# Designing a nanobody against a carboxypeptidase-like regulatory domain-containing protein

The target, a carboxypeptidase-like regulatory domain-containing protein from Bacteroidota, or possibly one domain of it: MKTTLFIIAATFLSISVYAEDNKTDKNVKTDATEFVDNVKSVNFSGIITDKKSHESLAGAAIFIDGTKYYSDLEGNFNISNIKPGKHTVKVELISYQPIEIEIEVQANQKISIDLVQS

The starting nanobody: QLQLVESGGGLVQPGGSLRLSCEASGFTLSIYATYWYRQAPGKQRELVAFIYPSGDTDYADSVKGRFTISRDNAKNTVYLQMNSLRPEDTAIYYCVTRVREGDRLKIYWGKGTPVTVSS

In silico complex, binder last:
């Protein structure tokens, strides 16, 4: 079964990251009226980890929208130019069980994807 | 004292071959995964190939079929055989390993060995 409600995992991630209203300097709500609803593409970022040890996993292949990417030496990935909305993401690494999950991609989102050793 | 030293880079014509070596000292290389990364001028570092302690290997799509990573445990050395070289393979090539020291995961880079593919 694929992860059907990734929303839960994404929502408890970086709540402060989603607070785009820099609520901090509340001049006037009107002054902070920069809402751009025409976001065509966003970054999709996160980290690949070993579920048991919690260590980051370098060199993991991440497949999204027909394109393959790799996690870096800290286990991070940052994939630009992704359309917001639902995407199927597959992650593979030698000696690990592959995982395929459905993710709701949104702006300013960072997720964690855990892999289990084979 | 952990150290990685790359060698074997140089100038080569398109279609040519080079073999890079990464010799480790201060630790047994085969108990950690070893990575080859490269960085072209003005670009981000990118993964090229890696080999696990098990001997399992994988490659970036851009080099698959042309590059081969291997390891000689007796010499504590990892190799990158680069065939059918192209101008876009021009970069500084780095050997990298990740070692757990106490509570920290520490990343060790070699000095890099430059590769230039040019007519």
């Amino acid at each position: 079964m694929k992860t059907t409600l990734f929303i839960i995992a994404a929502t408890f991630l970086s709540i402060s990251v989603y607070a785009e209203d820099n609520k901090t300097d509340k001049n006037v709500k009107t002054d902070a009226t920069e809402f751009v609803d025409n976001v065509k593409s966003v970054n999709f970022s996160g980290i690949i980890t070993d579920k048991k040890s919690h260590e980051s996993l370098a060199g993991a292949a991440i497949f999204i929208d027909g394109t393959k990417y790799y996690s870096d030496l800290e286990g991070n990935f940052n994939i630009s130019n992704i359309k917001p909305g639902k995407h199927t993401v597959k992650v593979e690494l030698i000696s690990y069980q592959p995982i395929e999950i459905e993710i709701e991609v949104q702006a300013n989102q960072k997720i964690s994807i855990d892999l289990v050793q084979s | 004292q952990l150290q990685l030293v790359e060698s074997g880079g140089g100038l080569v014509q398109p279609g040519g071959s080079l073999r890079l070596s990464c010799e480790a000292s201060g630790f047994t290389l085969s108990i950690y995964a070893t990575y080859w990364y490269r960085q072209a001028p003005g670009k981000q570092r990118e993964l090229v190939a890696f080999i696990y302690p098990s001997g399992d290997t994988d490659y970036a799509d851009s080099v698959k079929g042309r590059f081969t990573i291997s390891r000689d445990n007796a010499k504590n050395t990892v190799y990158l055989q680069m065939n059918s070289l192209r101008p876009e393979d021009t970069a500084i090539y780095y050997c990298v390993t990740r070692v757990r020291e106490g509570d920290r995961l520490k990343i060790y880079w070699g000095k890099g060995t430059p590769v230039t593919v040019s007519s």

The site combines the target's strand residues Gly59, Lys68 and Tyr70 to Asp72 with its loop residues Glu55 to Ala58, Leu73, Glu74 and Leu93 to Ser95. The nanobody meets it with its three binding loops, CDR1 to CDR3, and part of its framework.

All structures and outcomes here are computer predictions, and none has been measured. Numbering is sequential along each chain, without an antibody scheme. Each round makes substitutions in the working design, the best nanobody so far.

1. What happens with Phe50Met in CDR2 and Val96Ile in CDR3? The predicted effect is negative. Phe50 lies against target Gly59, Leu93 and Ile94, and Val96 against target Leu73, but the variant cannot be placed reliably on the target. Both replacements are hydrophobic, so shape may matter at one or both positions.

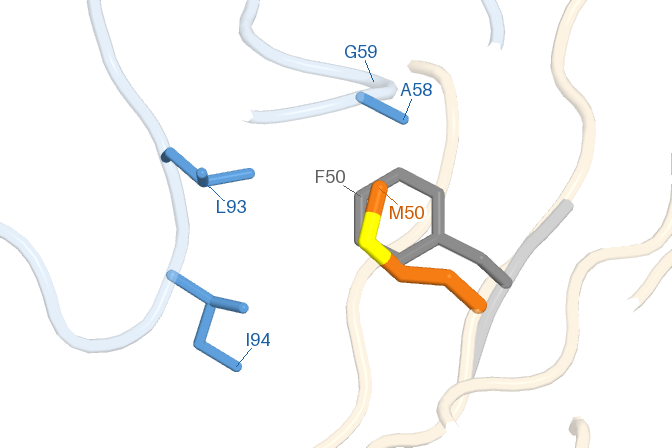
Phe50Met near target Gly59, Leu93 and Ile94, with the old side chain gray, the new one orange and target residues blue. Only one of the repeated predictions is pictured each time, with dashes for its possible hydrogen bonds; the text goes by what most predictions agree on, which may be fewer bonds.

2. How do Tyr52Leu in CDR2 and Arg98Lys in CDR3 fare? The predicted effect is neutral, and the working design stays. Tyr52 touches target Leu93, Ile94 and Ser95, whereas leucine reaches only Ile94. Lysine keeps arginine's hydrogen bond to the target Ser56 backbone and its packing against Leu73. It loses target Ala58 but adds hydrogen bonds to the Ser56 side chain and Leu73 backbone, so gains and losses may cancel.

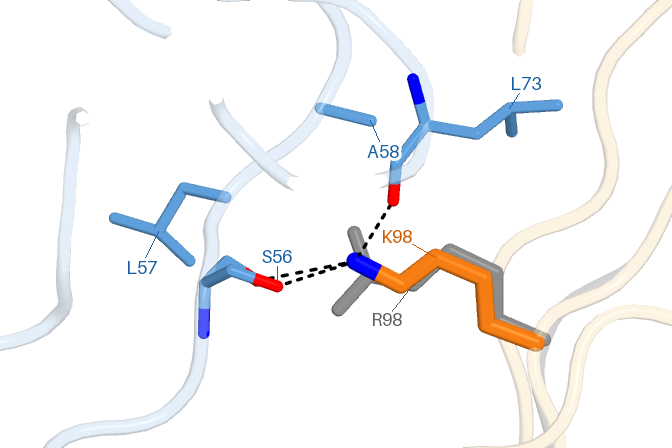
Arg98Lys beside target Ser56, Ala58 and Leu73.

3. What does Val96Lys do alone? The variant is expected to be a weaker binder. It has no dependable pose, but a likely explanation is that a long, charged side chain fits poorly where valine meets the hydrophobic target Leu73.

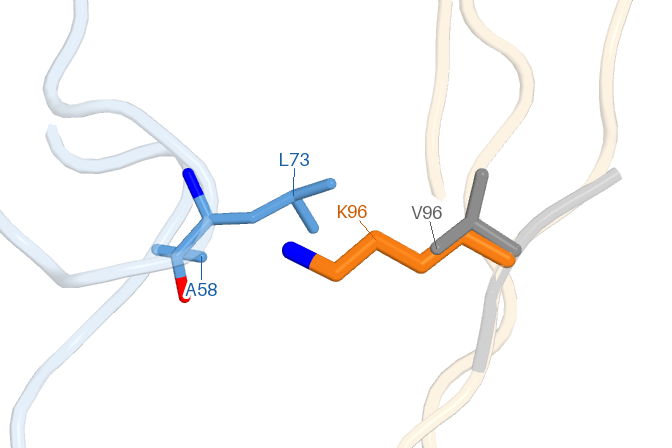
Val96Lys, overlaid on the earlier pose, with target Ala58 and Leu73.

4. What if Tyr52Leu is paired with Arg98Gln? The predicted effect is negative, and the new contacts are uncertain. Only position 98 differs from round 2, which suggests that a long, positive side chain serves better than a shorter, neutral one near target Ser56 and Leu73.

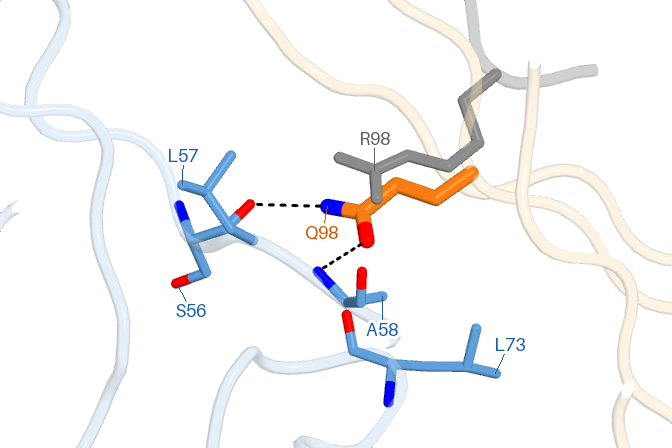
Arg98Gln beside target Ser56, Ala58 and Leu73.

5. How does the design respond to Ile107Arg in CDR3? It is expected to become a weaker binder. Ile107 rests against target Leu73 and Glu74. Arginine could in principle pair with that glutamate, but no reliable pose emerges, perhaps because hydrophobic cover for the leucine matters more.

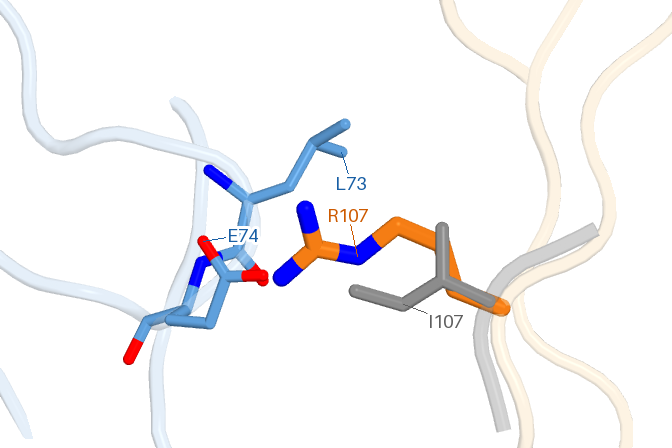
Ile107Arg, overlaid on the earlier pose, with target Leu73 and Glu74.

6. What comes of combining Tyr35His in CDR1, Thr57Phe and Asp58Lys in CDR2, and Arg98Lys? Together their predicted effect is negative. Beforehand, Tyr35 and Arg98 both contact target Ala58 and Leu73, while Asp58 leans on target Ile94 and Thr57 grazes it. The variant's placement is unclear, and no single substitution can be blamed.

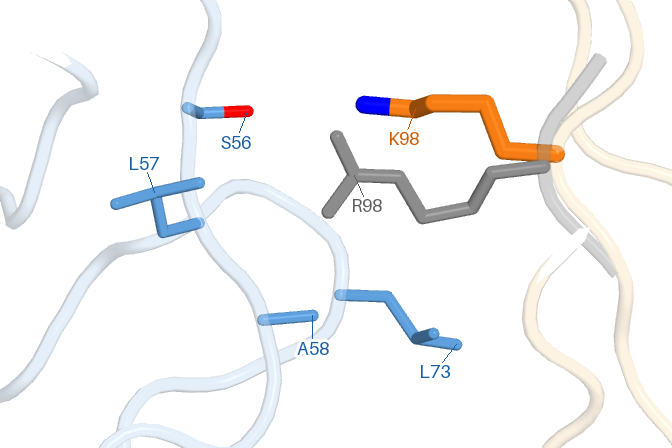
Arg98Lys, overlaid on the earlier pose, with target Ser56, Ala58 and Leu73.

7. And Tyr35Lys by itself? This is expected to be a weaker binder, with no settled pose. Lysine probably cannot replace the broad ring that tyrosine lays against the nonpolar target Ala58 and Leu73.

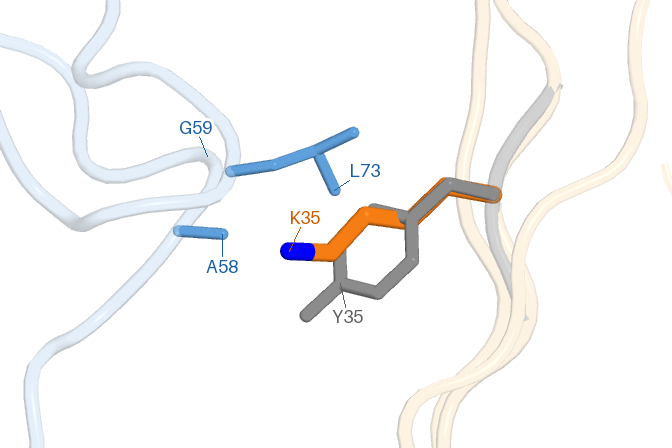
Tyr35Lys, overlaid on the earlier pose, with target Ala58, Gly59 and Leu73.

8. What if Val99Ala accompanies Ile107Arg in CDR3? The predicted effect is negative. Val99 has no lasting contact with the target, and the variant's contacts cannot be trusted. As in round 5, losing isoleucine beside target Leu73 may be enough to explain the result.

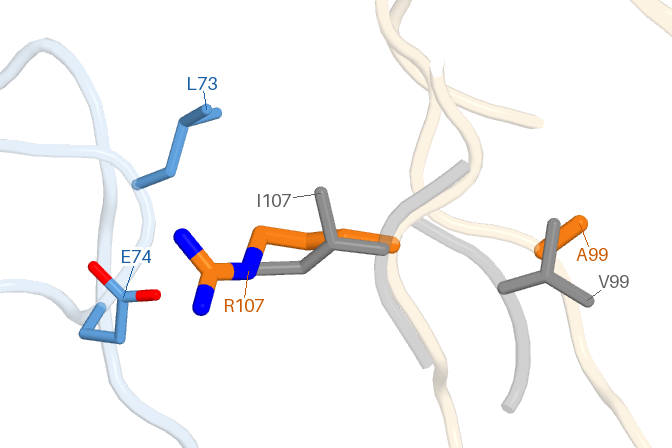
Ile107Arg and Val99Ala, overlaid on the earlier pose, with target Leu73 and Glu74.

9. How do Arg100Tyr and Arg104Gly, both in CDR3, fare? The variant is expected to be a stronger binder and becomes the working design. Tyrosine gives up arginine's salt bridge to target Glu55 but still packs against it, and adds hydrogen bonds to the backbone and side chain of target Ser56. Position 104 makes no steady contact before or after, though neighboring Leu105 now meets target Glu74. The new bonds plausibly help, but this round cannot separate the substitutions.

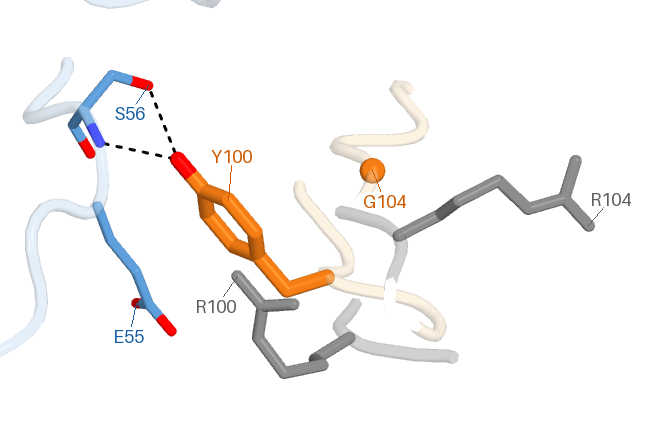
Arg100Tyr and Arg104Gly with target Glu55 and Ser56.

10. What does Tyr52Ile do in CDR2? The predicted effect is positive, and it is carried forward. Tyrosine at this stage touches target Ile94 and Ser95, while isoleucine touches only Ile94. The binder's Asp56 also loses its packing against target Ile94 and its hydrogen bond to Ser95. The contacts do not explain this gain.

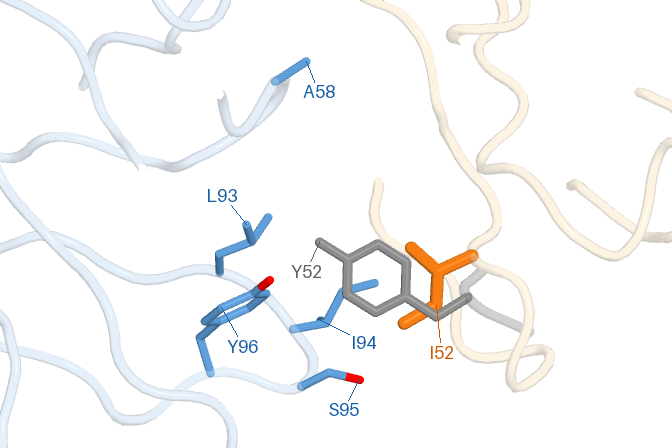
Tyr52Ile near target Leu93, Ile94 and Ser95.

11. What about Asp56Leu and Asp58His in the same loop? The result is expected to be a stronger binder, so both are kept. Leu56, like the aspartate before it, only brushes target Ile94 and Ser95. Position 58 switches partners: aspartate lies against target Ile94, whereas histidine packs against target Tyr70 and hydrogen bonds to it. A polar ring suits a tyrosine neighbor and may account for the gain, although it is not tested alone.

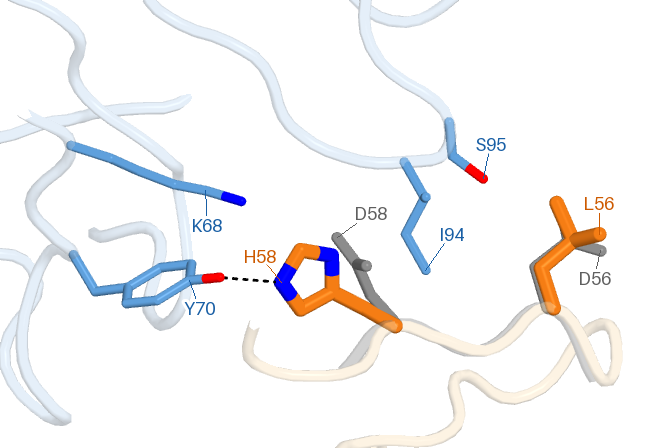
Asp58His and Asp56Leu with target Lys68, Tyr70, Ile94 and Ser95.

12. What follows from Phe50Gln with Leu56Gln? The predicted effect is strongly negative, and no credible pose remains. Leu56 is peripheral, while Phe50 covers target Gly59, Leu93 and Ile94. A polar amide on that nonpolar patch is the likelier cause.

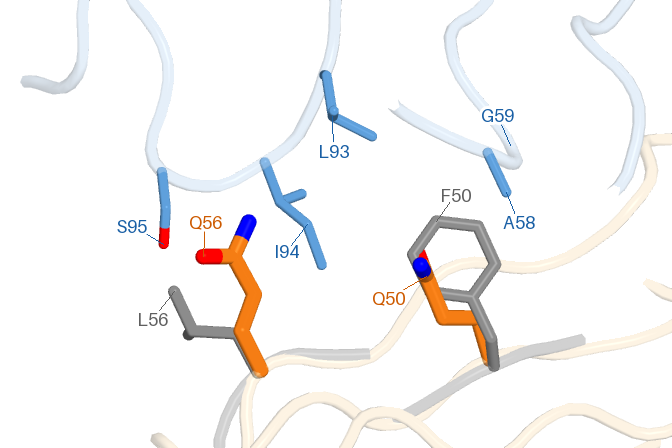
Phe50Gln and Leu56Gln, overlaid on the earlier pose, with target Gly59, Leu93, Ile94 and Ser95.

13. How do Tyr35Trp, Leu56Arg, Tyr100Leu and Leu105Ile act together? The variant is expected to be a far weaker binder, and its placement is uncertain. Leu56 and Leu105 only skim the target in the working design. Tryptophan may crowd target Ala58 and Leu73, and Leu100 lacks a hydroxyl to offer target Ser56, but the individual effects are unknown.

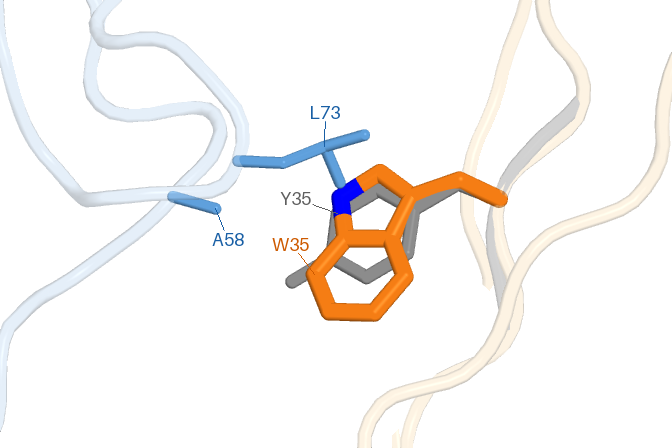
Tyr35Trp, overlaid on the earlier pose, with target Ala58 and Leu73.

14. What happens with Ile52Pro and Tyr100Gln? The predicted effect is large and negative, leaving no dependable pose. Proline could distort CDR2 where isoleucine meets target Ile94, and glutamine may fail to reproduce tyrosine's fit against target Glu55 and Ser56.

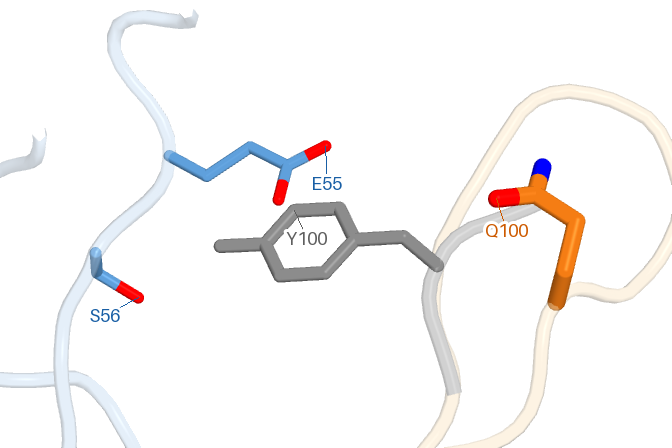
Tyr100Gln, overlaid on the earlier pose, with target Glu55 and Ser56.

15. What if Tyr100Arg alone restores the starting residue? This is expected to be a much weaker binder. Arginine now only grazes target Glu55, without its original salt bridge, and tyrosine's hydrogen bonds to target Ser56 are gone. The reversal isolates the value of Tyr100 in this design and supports a role for it in round 9.

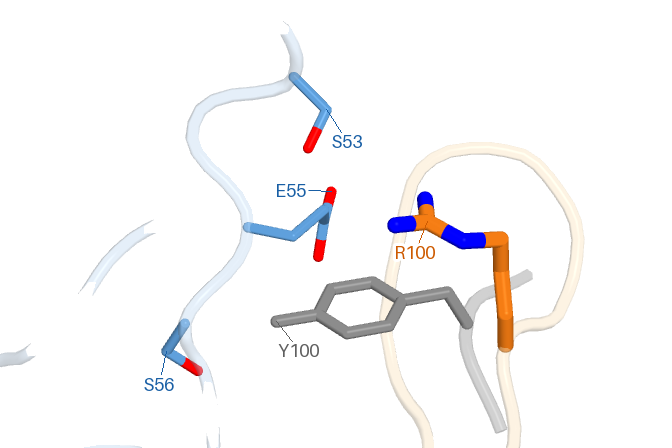
Tyr100Arg near target Ser53, Glu55 and Ser56.

16. What comes of Ile31Thr and Thr34Val in CDR1, Thr57Asn in CDR2 and Asp103Gly in CDR3? The predicted effect is positive, and all four enter the working design. Position 57 brushes target Ile94 before and after, and the others make no steady contact. The binder's Leu105 regains its packing against target Glu74. A shift in loop shape is possible, but the substituted residues' own contacts offer no explanation.

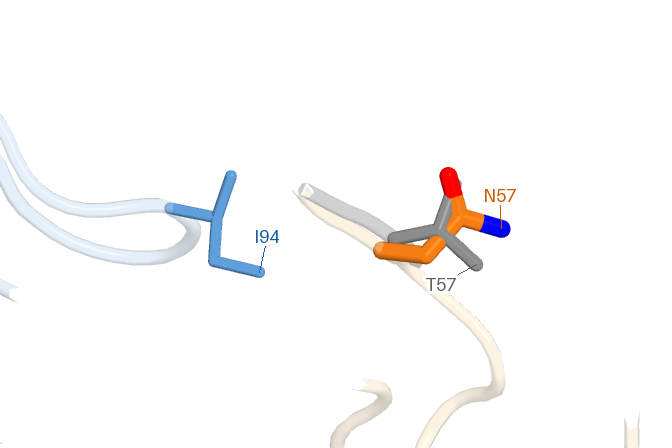
Thr57Asn beside target Ile94.

The best design overall carries the substitutions from rounds 9, 10, 11 and 16, and is expected to be a far stronger binder than the start, with a confidently modelled interface: QLQLVESGGGLVQPGGSLRLSCEASGFTLSTYAVYWYRQAPGKQRELVAFIIPSGLNHYADSVKGRFTISRDNAKNTVYLQMNSLRPEDTAIYYCVTRVYEGGGLKIYWGKGTPVTVSS

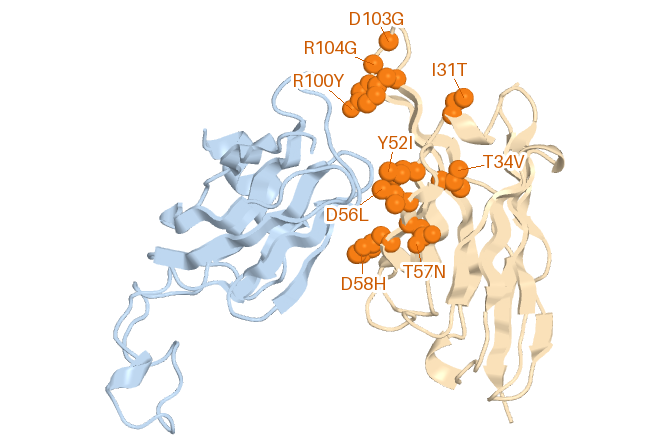
The final complex, with the target pale blue, the binder pale orange and side chains that differ from the start as orange spheres.

The predictions favor a binder that surrounds target Leu73 with aromatic and aliphatic side chains, here Tyr35, Tyr37, Val96, Ile107 and Trp109, and covers target Ile94 with Phe50 and Ile52. Near target Ser56 they favor tyrosine at binder position 100 and a long, positive hydrogen bond donor at 98, either arginine or possibly lysine. His58 and Leu47 meet target Tyr70, and Asp61 forms a salt bridge with target Lys68, although the framework positions are untested.

The predictions argue against lysine at binder positions 35 and 96, arginine at 107, glutamine at 98 and a return to arginine at 100, so a nearby target glutamate is not reason enough to add a positive charge. Replacing Phe50 also looks unfavorable, though that evidence comes only from paired substitutions.